# Side-chain changes in a nanobody against BadR

The target is the transcriptional activatory protein BadR from Pseudovibrio.

Target sequence: MTSQEVLMDPETTDDKSRVRLWLRLLRASRAIEGELRERLRTTFNVTLPRFDVMAALYREPDGMLMSQLSKYLMVSNGNVTGLIDRLTTDGLVQRTLRDGDRRTSVVLLTEAGRENFEIMAASHRAWVNELLSHFTTKESEVLAETLKVFASDWEGEAR

Starting nanobody (VHH), numbered sequentially along the chain: QVQLQESGGGLVQAGGSLRLSCAASGTIFSIFRMGWYRQAPGKERELVAGIFDSGSTNYADSVKGRFTISRDNAKNTVYLQMNSLKPEDTAVYYCAVRDGDGYNPYLWIEYWGQGTQVTVSS

Predicted complex (target, then binder):
């Protein structure tokens, strides 16, 4: 066997360890996200797009344009219109004209919509804590700090 | 961890004023909401005032027109200006902040201060 045959598909121990780390992170992230989505569906009969719309509006109490919501959710304006229409019928959102511009409308949560979202968000936080309860507080802090250090530039730019 | 440092409480005569401050420090993602809550003896904790990073505010009906919430984003500090104080405003006042990121707007950590006593004498 020549050294070239050994080098045709060379992976060092470090290279394999980093690929293994990524595979574990990816699998863990997908499993957690899937469980949270299922719990939202079974507990509140809510889809992820509906929850995401309410979450976006919750942080923008003065409202968002339909185009801003479409961009945020990465869906067509027609799909956002349907979500907003249903939420409006349910009394959770409303449309209003932007101050000083009769042609520009924004969407915002009603008081009922805000209260409804806070209940769901509280359950969601409790489920995250439950799903991660196999980690001690110290383990969670160390891992979170490690991930923050290497990912911070990406998260700052991807916002 | 985010640490909250409250200040400005104390004893004041009815009709007087106090200014509460709460500074957040430590490992902060993005504090999108800051607020003040209060709890009188034998009562449940209630929202007094809240402010979002957008500047949008909300107030309890009992304090509208008398209290003003504001924030300094550069210092991660929230203020509560309390004017025309009444004996009914006597309570422990708690600072609370919600720290999250823009990517996951439905997930945040809520931090609470240890409270500061406000006592309004008649």
């Amino acid at each position: 066997m020549t050294s070239q045959e050994v080098l045709m598909d060379p992976e060092t121990t470090d290279d394999k360890s980093r690929v293994r780390l990524w595979l574990r992170l990816l699998r863990a992230s997908r499993a957690i996200e899937g469980e949270l989505r299922e719990r939202l569906r079974t507990t509140f009969n809510v889809t992820l797009p509906r929850f995401d719309v309410m979450a976006a509006l919750y942080r923008e109490p003065d409202g968002m344009l339909m185009s801003q919501l479409s961009k945020y959710l990465m869906v067509s304006n027609g799909n956002v219109t349907g979500l907003i229409d249903r939420l409006t019928t349910d009394g959770l959102v409303q449309r209003t004209l932007r101050d000083g511009d009769r042609r520009t409308s924004v969407v915002l949560l009603t008081e009922a919509g805000r209260e409804n979202f806070e209940i769901m968000a509280a359950s969601h936080r409790a489920w995250v804590n439950e799903l991660l309860s196999h980690f001690t507080t110290k383990e969670s802090e160390v891992l979170a700090e490690t991930l923050k250090v290497f990912a911070s530039d990406w998260e700052g730019e991807a916002r | 961890q985010v640490q909250l440092q409250e200040s400005g409480g104390g004893l004041v005569q009815a009709g007087g004023s106090l200014r509460l401050s709460c500074a957040a420090s430590g490992t902060i993602f993005s504090i999108f909401r800051m607020g003040w809550y209060r709890q009188a003896p034998g009562k449940e904790r209630e929202l007094v005032a809240g402010i979002f990073d957008s500047g949008s505010t909300n107030y309890a009906d009992s304090v509208k027109g008398r209290f003003t919430i504001s924030r300094d984003n550069a210092k991660n500090t929230v203020y509560l200006q309390m004017n025309s104080l009444k004996p009914e405003d006597t309570a422990v006042y708690y600072c609370a902040v919600r720290d999250g990121d823009g990517y996951n707007p439905y997930l945040w950590i809520e931090y609470w201060g240890q409270g500061t006593q406000v006592t309004v004498s008649s």

Every structure and binding outcome here is a computer prediction, not a measurement.

## 1. p.Arg98Gln/p.Asn104Phe

Each mutant is compared with the parent sequence, the best design so far. Both changes here lie in the nanobody's CDR3, where Arg98 hydrogen-bonds to target Tyr58 and forms a salt bridge with target Glu118, while Asn104 has no steady partner.

The modelled interaction gets weaker, and the parent sequence stays. The mutant cannot be placed reliably, so its contacts are unknown. Losing arginine's charge may matter, but the two changes are not separated.

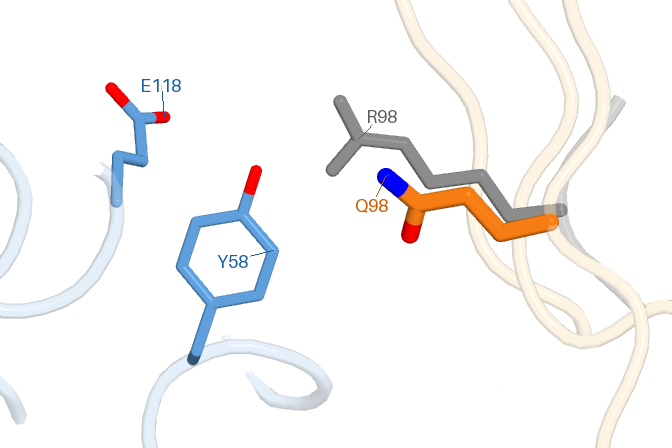
The p.Arg98Gln change near target Tyr58 and Glu118, with the old side chain gray, the new one orange and target residues blue. Only one of the repeated predictions is pictured each time, with dashes for its possible hydrogen bonds; the text follows the consensus of the predictions, so the two can differ.

## 2. p.Tyr106Val/p.Trp108Tyr

In CDR3, Tyr106 rests against target Phe51, Ala55, Phe117 and His124, and Trp108 against target Tyr58, Phe117, Ala121 and Arg125.

A large predicted loss follows, and the pair is discarded. No dependable pose emerges. Both side chains shrink, which may leave this largely nonpolar patch poorly covered.

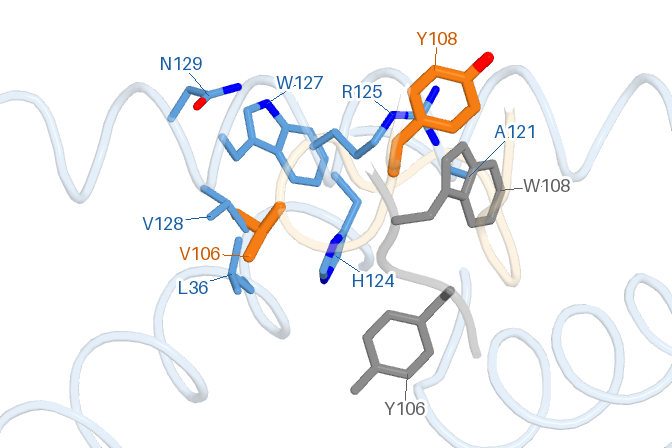
The p.Tyr106Val/p.Trp108Tyr mutant laid onto the parent's pose, near target Ala121, His124, Arg125 and Val128.

## 3. p.Phe52Trp/p.Leu107Phe

The nanobody's Phe52, in CDR2, lies against target Pro61, and Leu107, in CDR3, meets target His124.

The modelled interaction gets much weaker, so neither change is kept. The mutant's placement is uncertain. Both replacements add bulk, and either could crowd its surroundings.

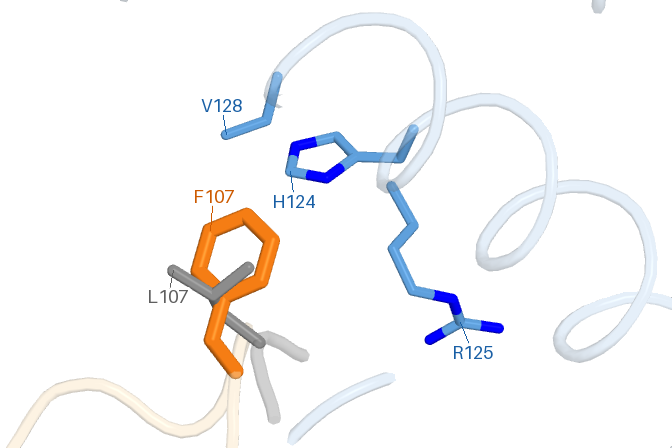
The p.Leu107Phe change beside target His124, Arg125 and Val128.

## 4. p.Phe52Asp

This change alone replaces the CDR2 ring that touches target Pro61.

The result is a large predicted loss, leaving the parent sequence in place. The model finds no trustworthy pose. Aromatic rings stack well against proline, and a short, charged aspartate is probably a poor substitute.

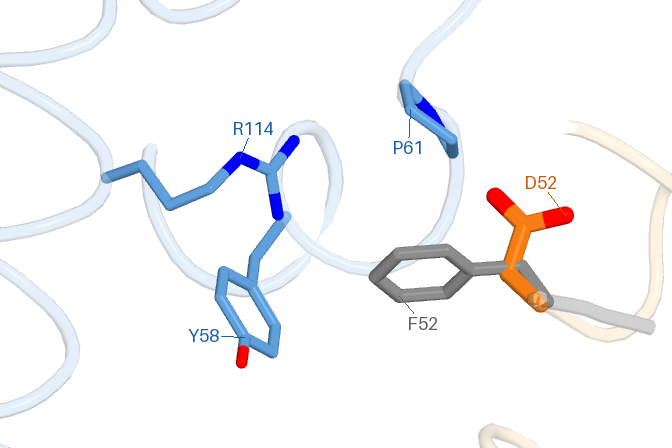
The p.Phe52Asp mutant laid onto the parent's pose, near target Tyr58, Pro61 and Arg114.

## 5. p.Thr27Ile

Thr27, in CDR1, sits against target Lys148.

With isoleucine, the modelled interaction weakens sharply and the change is dropped. The pose is unresolved. Isoleucine keeps threonine's branching but lacks its hydroxyl, which might matter to the loop, though the known contact does not explain so large an effect.

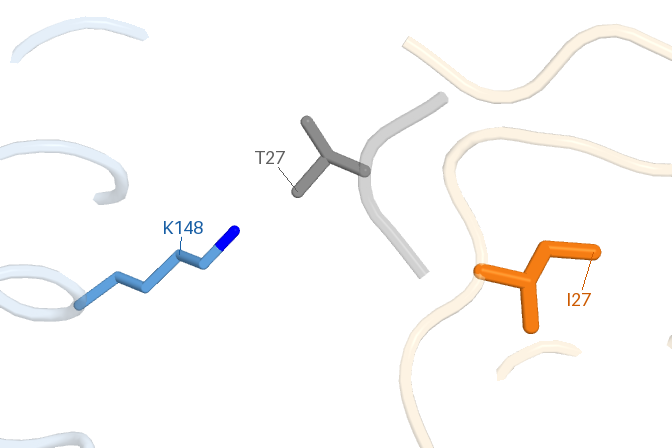
The p.Thr27Ile mutant laid onto the parent's pose, near target Lys148.

## 6. p.Tyr106Gln

Here CDR3 gives up only the ring that meets target Phe51, Ala55, Phe117 and His124.

The predicted loss is large, and Tyr106 stays. The mutant has no well-defined position on the target. A flexible, polar glutamine may fail to replace packing that this particular parent sequence relies on.

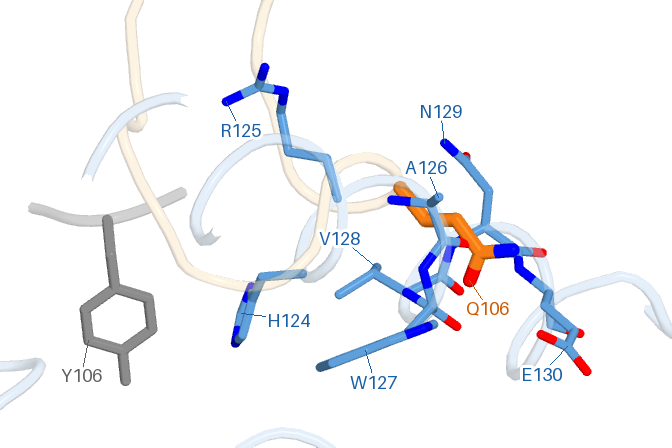
The p.Tyr106Gln mutant laid onto the parent's pose, near target His124, Arg125, Trp127 and Val128.

## 7. p.Phe32Ile

Phe32, in CDR1, leans on target Arg59.

The modelled interaction becomes far weaker, so the parent sequence is retained. New contacts cannot be read with confidence. A flat ring can lie along an arginine side chain, and branched isoleucine probably fits less well.

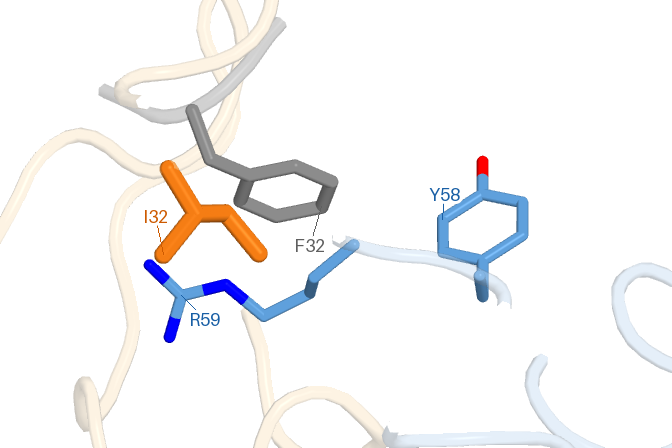
The p.Phe32Ile change near target Tyr58 and Arg59.

## 8. p.Phe52Ile

The CDR2 ring beside target Pro61 is exchanged for an aliphatic side chain.

This brings a large predicted loss and is not carried forward. Again the pose is unreliable. Together with the aspartate mutant, it suggests that the site needs a broad aromatic face and that hydrophobicity alone is not enough.

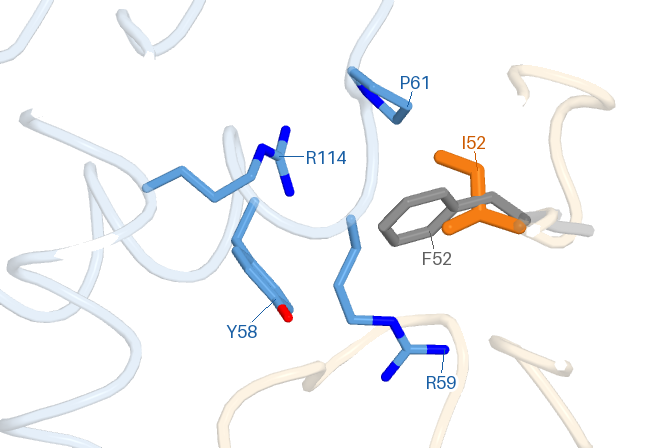
The p.Phe52Ile mutant laid onto the parent's pose, near target Tyr58, Arg59, Pro61 and Arg114.

## 9. p.Thr27Leu/p.Phe32Tyr

Both CDR1 contacts are altered: Thr27 with target Lys148, and Phe32 with target Arg59.

The modelled interaction gets much weaker, and the starting design remains the parent sequence. No clear pose is found. Leucine may repeat isoleucine's effect at position 27, so the tyrosine cannot be judged on its own.

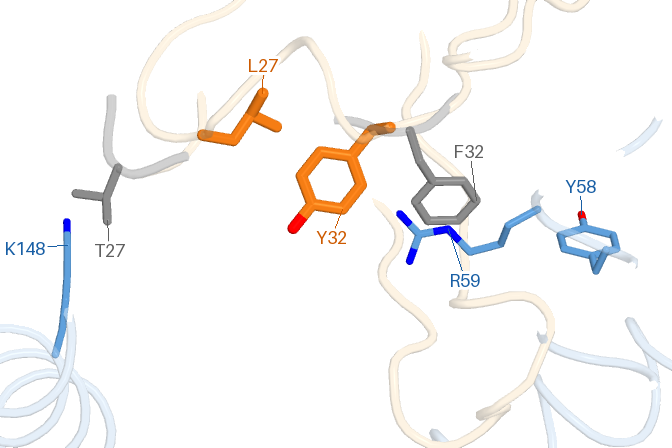
The p.Thr27Leu/p.Phe32Tyr mutant laid onto the parent's pose, near target Tyr58, Arg59 and Lys148.

## 10. p.Phe52Trp/p.Asp53His

In CDR2, Phe52 touches target Pro61, while its neighbour Asp53 makes no lasting contact.

The modelled interaction gets stronger, and this mutant becomes the parent sequence. Trp52 reaches target Tyr58 as well as Pro61. His53 finds no steady partner, and the nanobody's Arg98 loses its salt bridge to target Glu118. The wider ring plausibly covers more surface, but tryptophan was also part of mutant 3, so the accompanying change matters and neither residue earns sole credit.

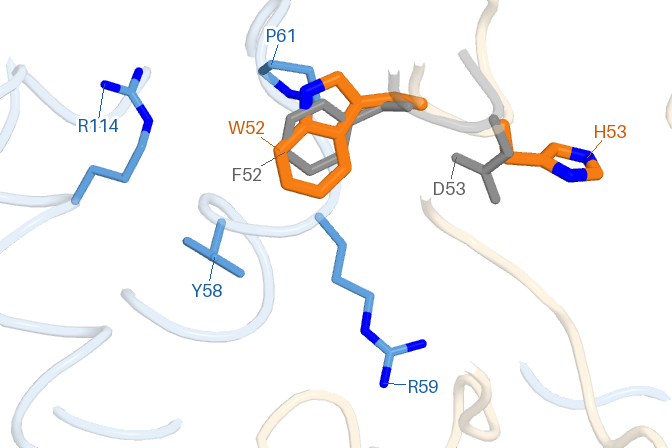
The p.Phe52Trp/p.Asp53His changes near target Tyr58, Arg59, Pro61 and Arg114.

## 11. p.Pro105Thr/p.Tyr106His

In CDR3, Pro105 contacts target Ala55, Arg59 and Tyr72, with a backbone hydrogen bond to Arg59. Tyr106 still meets target Phe51, Ala55, Phe117 and His124.

Predicted binding is essentially unchanged, and the parent sequence stands. Thr105 preserves proline's contacts. His106 keeps target Phe51 and His124, lets go of Ala55 and Phe117, and hydrogen-bonds to the target's Asp52. That polar bond may offset the reduced packing.

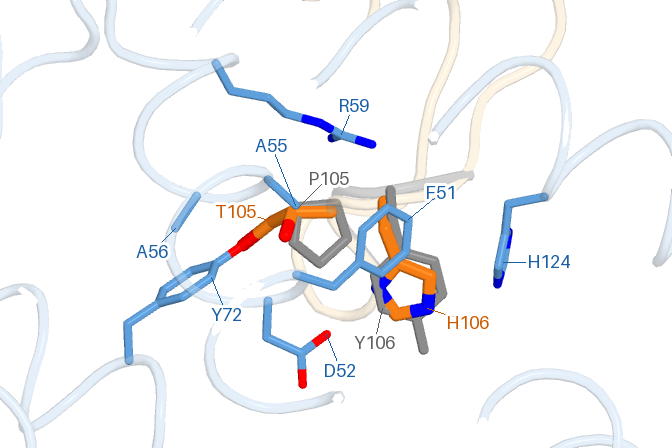
The p.Pro105Thr/p.Tyr106His changes near target Phe51, Asp52, Ala55, Arg59, Tyr72 and His124.

## 12. p.Arg98Gln/p.Trp108Phe

In this parent's CDR3, Arg98 hydrogen-bonds to target Tyr58, and Trp108 spans target Tyr58, Phe117, Ala121 and Arg125.

The pair gives a predicted loss and is set aside. Gln98 keeps the hydrogen bond and also rests against target Tyr58, but Phe108 no longer reaches target Ala121.

Other nanobody contacts shift. Phe29 replaces Thr27 at target Lys148, Phe32 gains target Tyr58, Trp52 trades packing against that tyrosine for a hydrogen bond to its backbone, and Asp101 loses its backbone bond to target Arg59. The smaller ring may let the nanobody settle differently, although glutamine could also contribute.

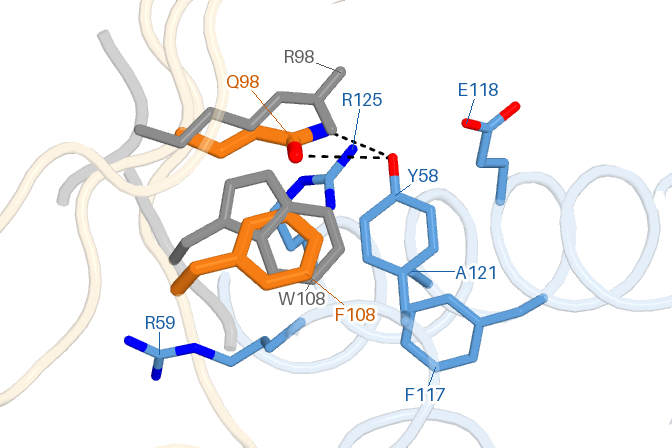
The p.Arg98Gln/p.Trp108Phe changes near target Tyr58, Phe117, Glu118, Ala121 and Arg125.

## 13. p.Asn104Phe

Asn104, in CDR3, only grazes target Arg59 in the current parent sequence.

Phenylalanine yields a predicted gain and is carried forward. It too merely brushes Arg59, and the nanobody's Asp101 loses its backbone hydrogen bond to that residue, so the contacts do not explain the gain. An effect on loop shape is possible. In hindsight, p.Arg98Gln looks the likelier cause of the loss in mutant 1, though the parent differed.

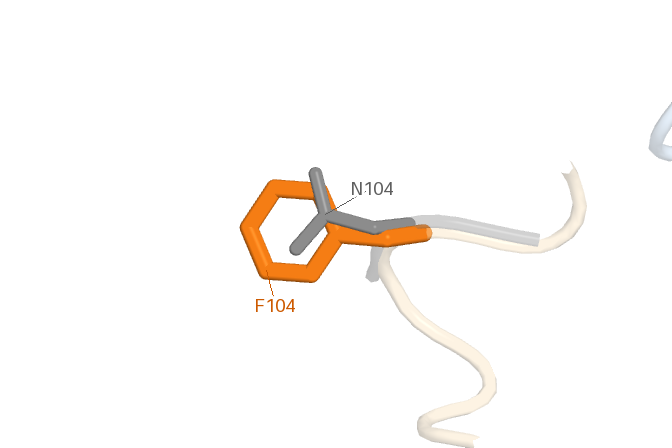
The p.Asn104Phe change, with no target residue close enough to be drawn.

## 14. p.Ser30Asp/p.Tyr106Ser

Ser30, in CDR1, has no steady target partner. Tyr106, in CDR3, now touches target Phe51, Ala55 and His124.

The modelled interaction holds about level, and the pair is not adopted. Asp30 forms no stable contact, and Ser106 retains only target Phe51. The nanobody's Ser56 gains contact with target Pro61, while its Gln1 leaves target Glu141. The ring at 106 appears dispensable here, perhaps because the changes kept since mutant 6 help support the pose.

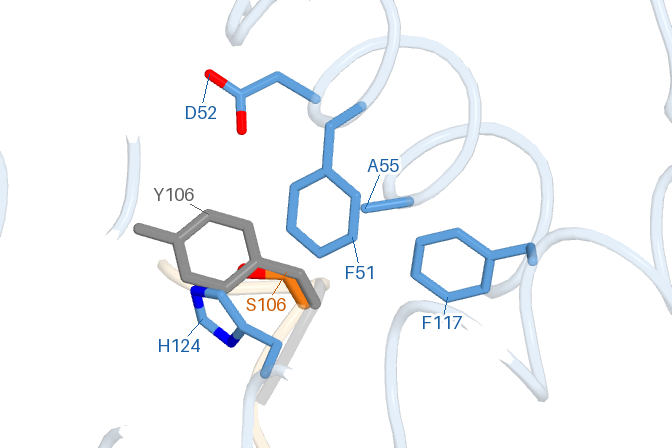
The p.Tyr106Ser change near target Phe51, Asp52, Ala55, Phe117 and His124.

## 15. p.Trp108Phe

This time the CDR3 tryptophan is changed alone, at its site among target Tyr58, Phe117, Ala121 and Arg125.

The modelled interaction gets far weaker, and Trp108 is retained. The mutant cannot be positioned with confidence. Every mutant with a smaller ring here has lost ground, suggesting that the full indole is needed to span this patch.

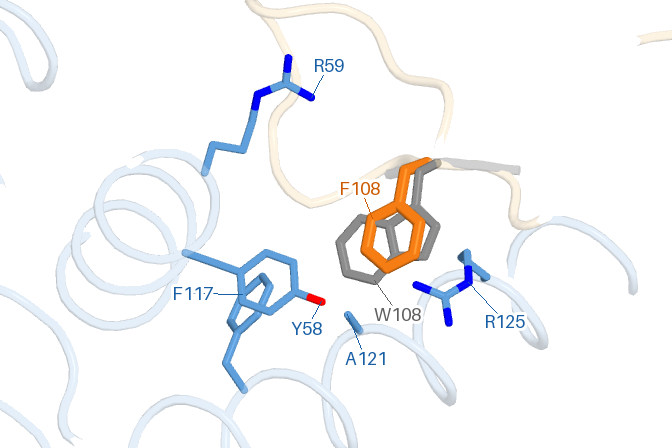
The p.Trp108Phe change near target Tyr58, Phe117, Ala121 and Arg125.

## 16. p.Tyr103Gly/p.Tyr106Ser

Two CDR3 tyrosines are replaced. Tyr103 only skims target Tyr72, while Tyr106 contacts target Phe51, Ala55 and His124.

A predicted gain makes this the new parent sequence. Gly103 remains marginally in touch with target Tyr72, and Ser106 meets only target Phe51. As in mutant 14, Ser56 gains target Pro61 and Gln1 loses target Glu141.

These contacts do not explain why the two mutants differ. Glycine may let the loop bend more comfortably, or Asp30 may have masked a benefit from Ser106. Neither change is tested alone.

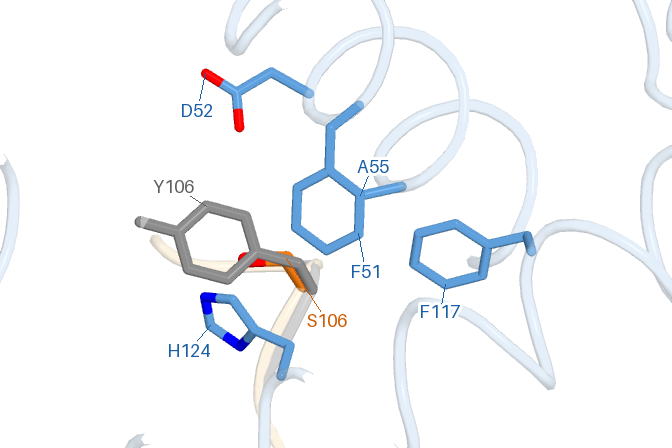
The p.Tyr106Ser change near target Phe51, Asp52, Ala55, Phe117 and His124.

## 17. p.Arg98His

In the current parent's CDR3, Arg98 hydrogen-bonds to target Tyr58 and again forms a salt bridge with target Glu118.

Histidine causes a large predicted loss, so arginine stays. His98 holds no steady contact, and the nanobody also loses the packing of Pro105 against target Arg59 and of Leu107 against target Arg125. Shorter and mostly uncharged, histidine probably cannot reach arginine's partners, which may loosen the rest of the loop.

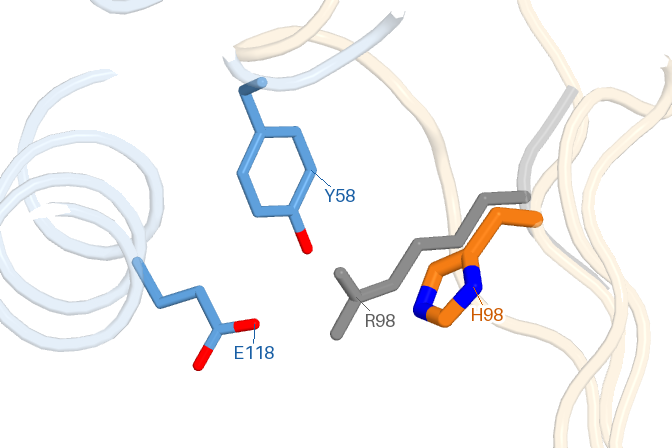
The p.Arg98His change near target Tyr58 and Glu118.

## The best design

Mutant 16 is the best overall, carrying p.Phe52Trp/p.Asp53His/p.Tyr103Gly/p.Asn104Phe/p.Tyr106Ser. Its modelled interaction is far stronger than the starting design's, although the predicted interface is only moderately confident.

Final sequence: QVQLQESGGGLVQAGGSLRLSCAASGTIFSIFRMGWYRQAPGKERELVAGIWHSGSTNYADSVKGRFTISRDNAKNTVYLQMNSLKPEDTAVYYCAVRDGDGGFPSLWIEYWGQGTQVTVSS

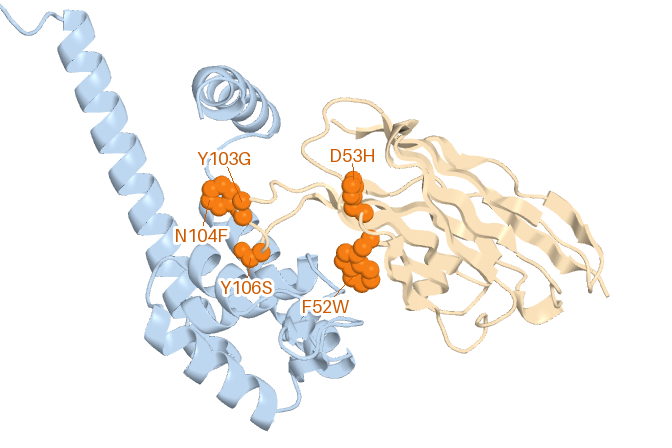
The whole final complex, with the target pale blue, the nanobody pale orange and side chains that differ from the start as orange spheres.

## What the predictions favor against BadR

The predictions favor a nanobody that surrounds target Tyr58 and Arg59. In CDR3, position 108 suits tryptophan, which covers target Tyr58, Phe117, Ala121 and Arg125. Position 98 suits a long, positive arginine that reaches target Tyr58 and Glu118. Pro105 and Leu107 add packing and backbone hydrogen bonds to target Arg59, and Phe32 in CDR1 lays a ring against that same arginine.

In CDR2, position 52 calls for a large aromatic residue. Tryptophan, introduced with His53, contacts target Tyr58, Pro61 and Arg114 and hydrogen-bonds to the Tyr58 backbone. Nearby, Ser56 touches target Pro61 and hydrogen-bonds to target Asp62.

The stretch from 103 to 106 offers more freedom. Phe104 is favored despite little contact, as is Gly103 paired with Ser106, but the tyrosine at 106 appears replaceable only in the later parent sequences.

The predictions argue against smaller rings at 108, histidine and probably glutamine at 98, aspartate or isoleucine at 52, and isoleucine at 27 or 32. Leu27, Tyr32 and Phe107 appear only in paired changes with large predicted losses, so they warrant caution.